A phenylalanine on one of the target's helices lay beneath the third helix of the starting binder, at the edge of a stretch of leucine, isoleucine and valine side chains. The target was an ABC transmembrane type-1 domain-containing protein from Actinomycetota, and the binder was a 67-residue minibinder.

Target sequence: MNRKLYRSPQKMLPILLTGFSLSYVSIDNIFNGPLRNFLKNYISLNEFGSNIREEVLYYLILLVGGFQLFTAVQSIFQPVLELSEYKIAMRTSEKLFTVVKDIQDLQEAALHEDYVKFTFSDGTYSVFVENIEADELESLLNELNV

Starting binder sequence: SMREEVRARLREALRKAFSRLFGPENVSDDEVDEATDIVFSIQDWPAEITGSSGDETLSRIALALDQ

A model of the two together, with the target as the first chain:
């Protein structure tokens, strides 16, 4: 039985837009673009992080914006959880890329407040379930019969 | 909690990144803690608009920096 659980696209689109905006602003400031020259007359961002070097601040903004963009795009096109007849594919907190495991090796699936912890013979994997419909998640977990 | 675990992983990943960029002797605990706070603040700002905690995004940042 194939099941695919996606995060709500309605929730992913704003994250995509903020990720794009932060990435654009940070890249412009790193390379001394026209937006930086305009904004520094009206906004003083450099005074905020007294312990942080100015260039580090914009790199941190780029890091967050880039990963927001990456995560949002990924969430629009790929499921967080995909259950097939013999395998489960998981987007986990432990690995950067999707983990695919045999359902036969699944020992436990524990639902917590905002994540599910899947225990396999080789270890545990945590999947954030934010913005996933609760009834769809519950249906998938019931099908695993663990 | 999972958010506290993500914060701890991110903090150590940022320490590693700063140590590679500036040398371990040039990285202070205060700088790493402030950078961690800044990353969370940047993520939390859109979270008020989106209604999303962003824990997955923060976790992926920590994983990428740890590479």

That phenylalanine was F67, and charged and polar target residues such as R7, R53, R91, D114 and E130 lay elsewhere in the site. All structures and outcomes here came from a computer model, and none was measured in an assay. Each step made substitutions in the running best, initially the starting binder.

The first step combined R9M and E34P. Binder R9, in helix 1, had hydrogen-bonded to the backbone of target S93, while E34, in helix 2, had lain along the target's G49–I52 loop and hydrogen-bonded to S50 and N51. With both in place, predicted binding was weaker than for the running best. M9 only grazed S93, and P34 kept just I52. Lost hydrogen bonds or proline strain in the helix could have been responsible.

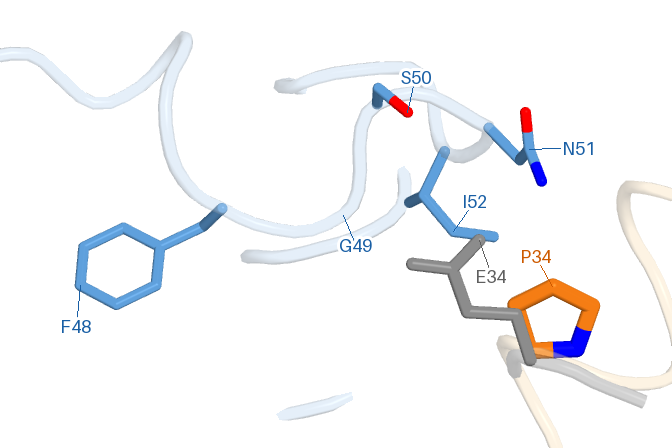
E34P beside target F48 to I52, with the old side chain in gray, the new one in orange and target residues in blue. In every panel, a dashed line is a polar contact in that particular model; the description keeps to bonds found in a majority of the models.

The second step paired R9I with I61Q. R9 had bonded to S93, and I61, in helix 3, had rested against target L63, V64 and F67. The pair was likely a major setback. The model could not place the binder reliably, so no new contacts could be assigned. A polar amide would suit that nonpolar patch poorly, but the loss of R9 may also have counted.

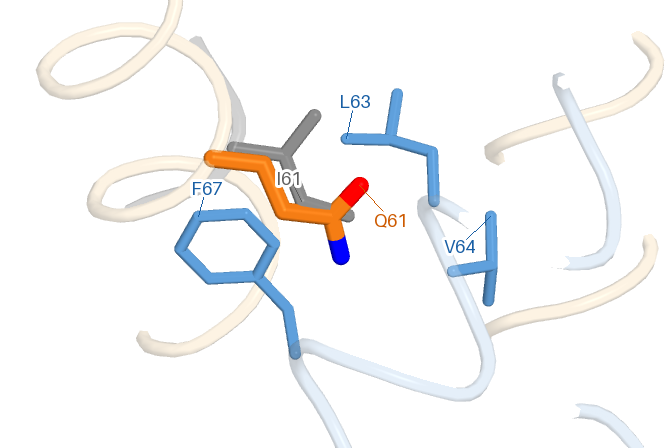
I61Q with target L63, V64 and F67.

The third step introduced E34S and E56D. E34 had bonded to the target loop, and E56, in helix 3, had touched target F128 and formed salt bridges with R7 and R91. The computed affinity stayed where it was. S34 scarcely reached N51, and D56 kept R7 and F128 but lost R91. Binder R60 exchanged its bond to target Q74 for bonds to the T92 and K95 backbone, which may have offset the losses.

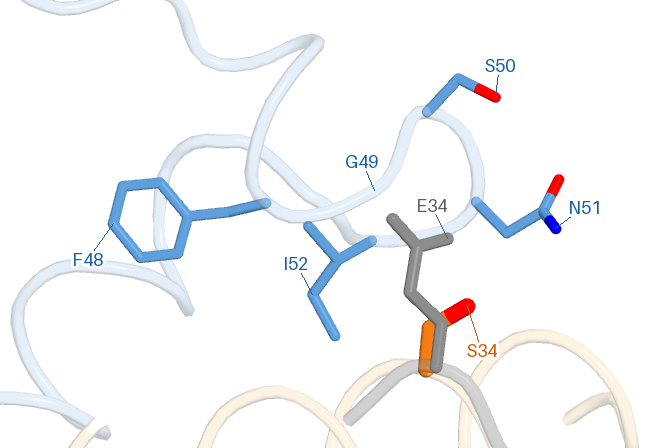
E34S with target F48 to I52.

The fourth step, V39L, enlarged a helix 2 side chain that had contacted target L60 and V64. Carrying it, the binder was predicted to attach with about equal firmness. L39 touched only L60, and binder E56 lost its bridge to R91. The extra bulk apparently offered no better fit.

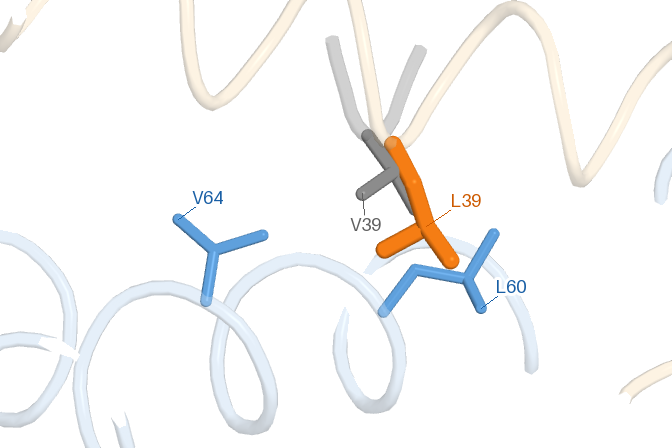
V39L with target L60 and V64.

The fifth step was I42L, in helix 2, where isoleucine had nestled against target L22, I61 and V64. The model expected binding to hold. L42 kept those neighbors, and its backbone hydrogen-bonded to target Q68. The two isomers seemed to fill the space similarly well.

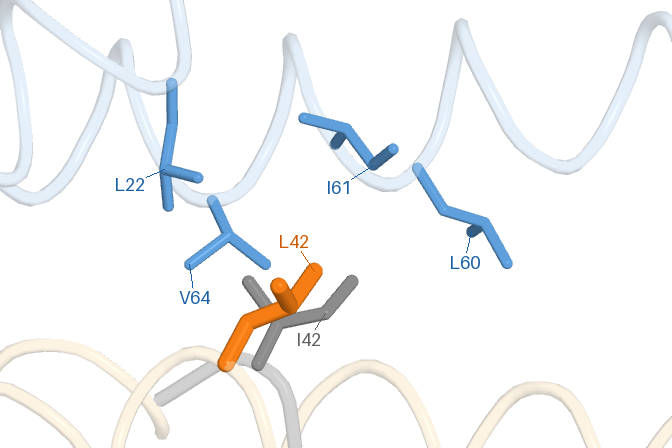
I42L with target L22, L60, I61 and V64.

The sixth step combined R9V and E56Q, replacing the binder's partner for S93 and its acid facing R7 and R91. With these in place, predicted binding was far weaker than for the running best. V9 had no stable target contact, and Q56 kept F128 but offered R7 only a neutral hydrogen bond. The missing charge was a plausible cause, although every variant lacking R9 had also fared worse.

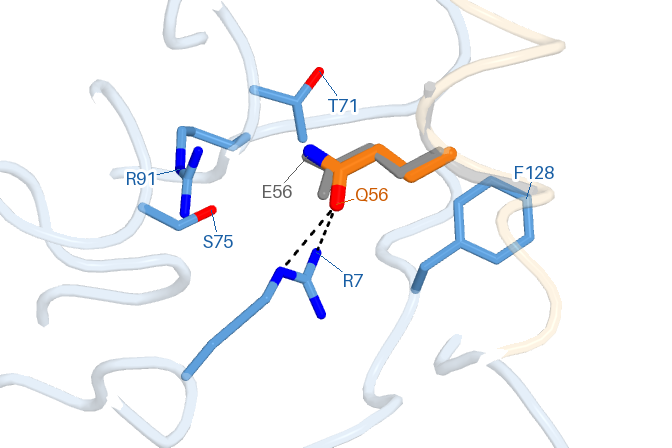
E56Q with target R7, T71, S75, R91 and F128.

The seventh step paired E34G with I38W. E34 had bonded to the target loop, and I38, a helical turn away, had touched target I52, L57 and L60. The pair was likely a wash. G34 only brushed the loop, whereas W38 spread over L45, F48, L57, L60 and I61 and hydrogen-bonded to the L57 backbone. The wider coverage may have been balanced by glycine's lost contacts and weak helix preference.

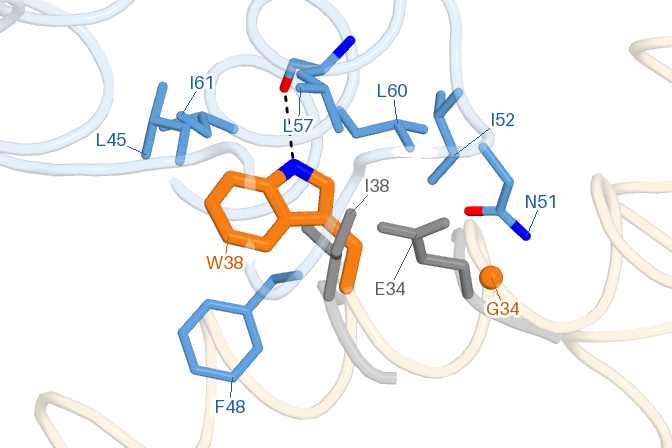
I38W and E34G with target L45, F48, N51, I52, L57, L60 and I61.

The eighth step joined I42L to I61T. Binder I42 had contacted target L22, I61 and V64, and binder I61 had covered L63, V64 and F67. The computed affinity fell sharply. L42 behaved as before, but T61 retained only L63. Because I42L alone had been neutral, the loss pointed to threonine, probably too small and polar to cover V64 and F67.

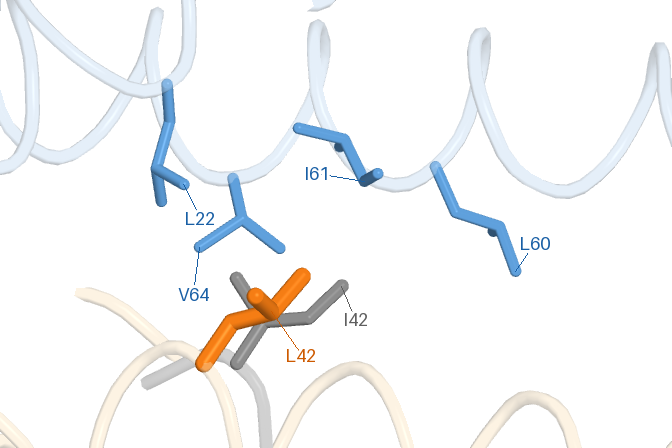
I42L with target L22, L60, I61 and V64.

The ninth step, S52Y, altered a binder loop serine that had touched target I15 and hydrogen-bonded to E130. Carrying it, the binder was expected to attach about as firmly as before. Y52 lay against M12 and I15 but lost the bond, suggesting an even trade of polar for nonpolar contact.

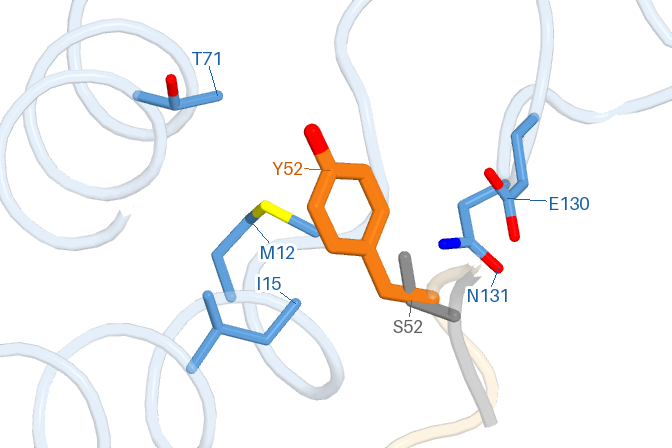
S52Y with target M12, I15, T71, E130 and N131.

The tenth step was V27F, in the loop after helix 1, where valine had made no lasting contact with the target. The model expected binding to rise, and this variant replaced the starting binder as the running best. F27 only grazed target R53, and binder E34 lost a hydrogen bond to N51, so the contacts did not explain the gain.

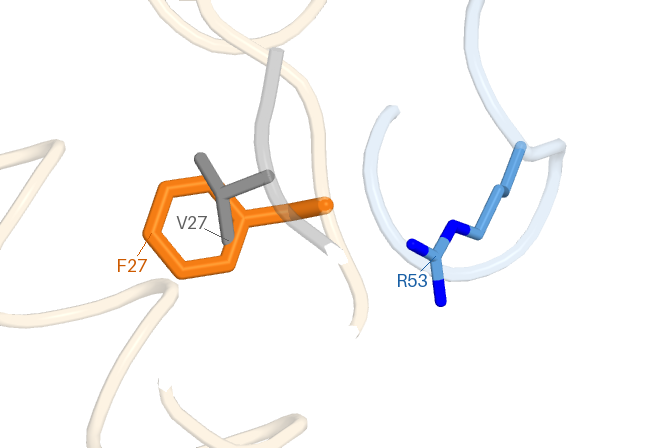
V27F with target R53.

The eleventh step combined E56D and T57I in helix 3. E56 had bridged target R7 and R91 and touched T71 and F128, while T57 had sat against F67 and Q68. With both in place, predicted binding was stronger than for the running best, and both were carried forward. D56 kept R7 and F128, I57 added T71 to its neighbors, and binder R60 again bonded to the T92 and K95 backbone. Isoleucine may have suited the surface beside F67 better than threonine, but neither substitution was tested alone.

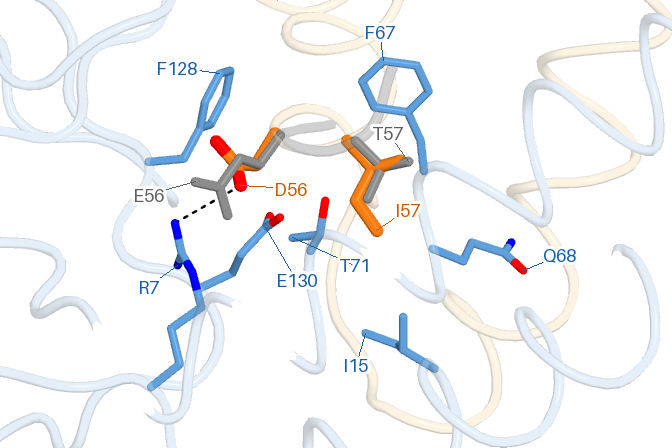
E56D and T57I with target R7, I15, F67, Q68, T71, F128 and E130.

The twelfth step paired M2A with I42L. M2, in helix 1, had rested on target Y115 and F128, and I42 now touched target I61 and V64. The pair likely made little difference. A2 kept only Y115, while L42 reached L22 and bonded through its backbone to Q68. Methionine's contact with F128 appeared dispensable in this setting.

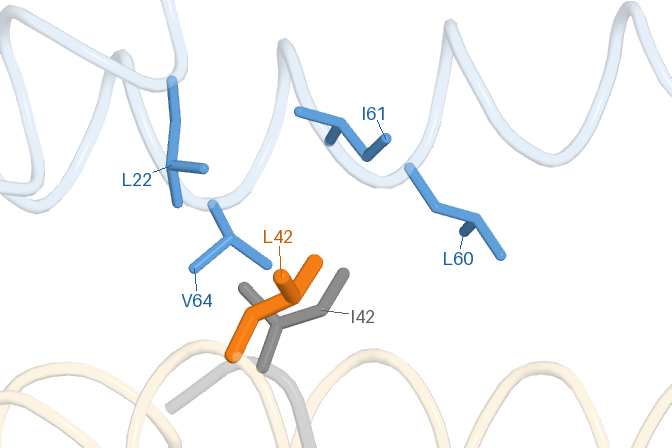
I42L with target L22, L60, I61 and V64.

The thirteenth step made I42L alone, again replacing the isoleucine against target I61 and V64. The computed affinity was essentially unchanged. L42 added the same L22 contact and Q68 bond, which apparently carried little net value.

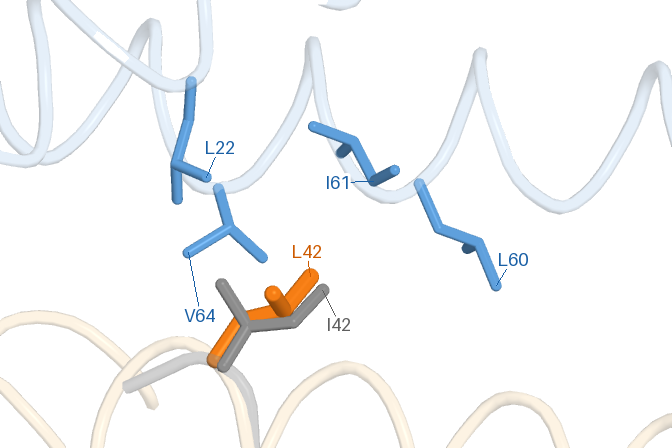
I42L with target L22, L60, I61 and V64.

The fourteenth step combined I42L with D55L. I42 had touched target I61 and V64, while D55, in helix 3, had lain on target F128, close to the like charge of D114. Carrying both, the binder was predicted to attach more firmly, and it became the running best. L42 made its usual contacts, and L55 stayed on F128. Since I42L alone had been neutral, D55L probably supplied the gain by removing a repulsion and presenting a nonpolar side chain to the ring.

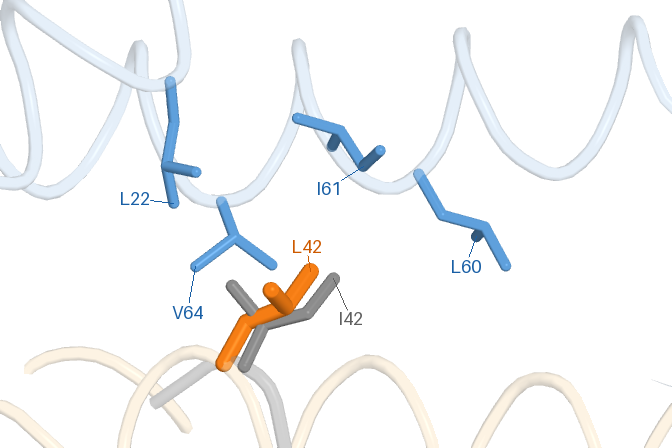
I42L with target L22, L60, I61 and V64.

The fifteenth step, S53N, changed a binder loop residue that had touched target D114 and hydrogen-bonded to E130. The model expected binding to stay level. N53 bonded to D114 instead, apparently swapping one acidic partner for an equivalent one.

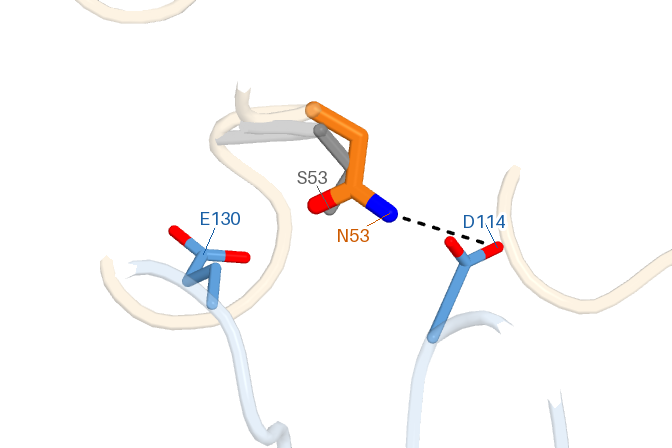
S53N with target D114 and E130.

The sixteenth step was E34L, where glutamate had contacted target G49, N51 and I52 and bonded to the N51 backbone. With it in place, predicted binding was about the same as for the running best. L34 kept N51 and I52 without the bond. Together with the serine and glycine variants, this suggested that the position did not need an acid.

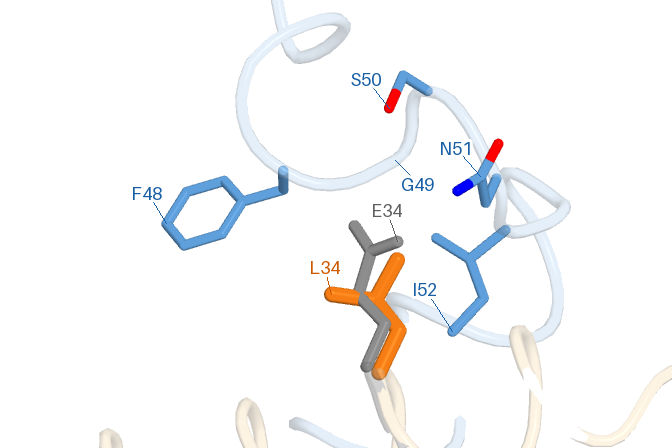
E34L with target F48 to I52.

The best design overall came from the fourteenth step. It carried V27F, I42L, D55L, E56D and T57I, and its predicted binding was far stronger than that of the starting binder, with a confidently modelled interface.

Final binder sequence: SMREEVRARLREALRKAFSRLFGPENFSDDEVDEATDIVFSLQDWPAEITGSSGLDILSRIALALDQ

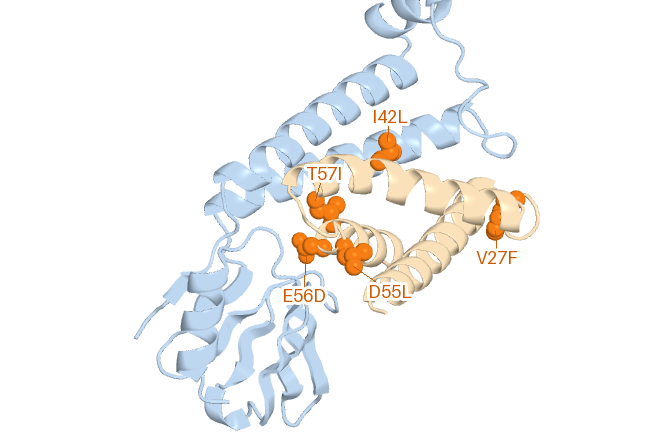
The whole final complex, with the target in pale blue, the binder in pale orange and side chains that differ from the start as orange spheres.

The predictions favored a binder that covered the target's nonpolar helical face with aliphatic side chains. Isoleucine at binder position 61, against target L63, V64 and F67, had the clearest support, and both variants with a polar residue there fared far worse. Binder positions 38, 39 and 42 extended this cover over target L22, L57, L60, I61 and V64 and tolerated the nonpolar replacements tried. At position 55, the predictions favored leucine against target F128 over an acid near D114. They also favored isoleucine at 57, by target Q68 and T71, together with aspartate at 56, and phenylalanine at 27 for reasons that remained unclear.

Among the polar contacts, the better-ranked designs kept an acid at binder position 56 facing target R7, and arginine at 9 for the S93 backbone, although neither was isolated. Binder positions 34, 52 and 53 were permissive. The predictions argued against a polar residue at 61 and a negative charge at 55 and, less certainly, against proline at 34, a neutral residue at 56 or the loss of R9.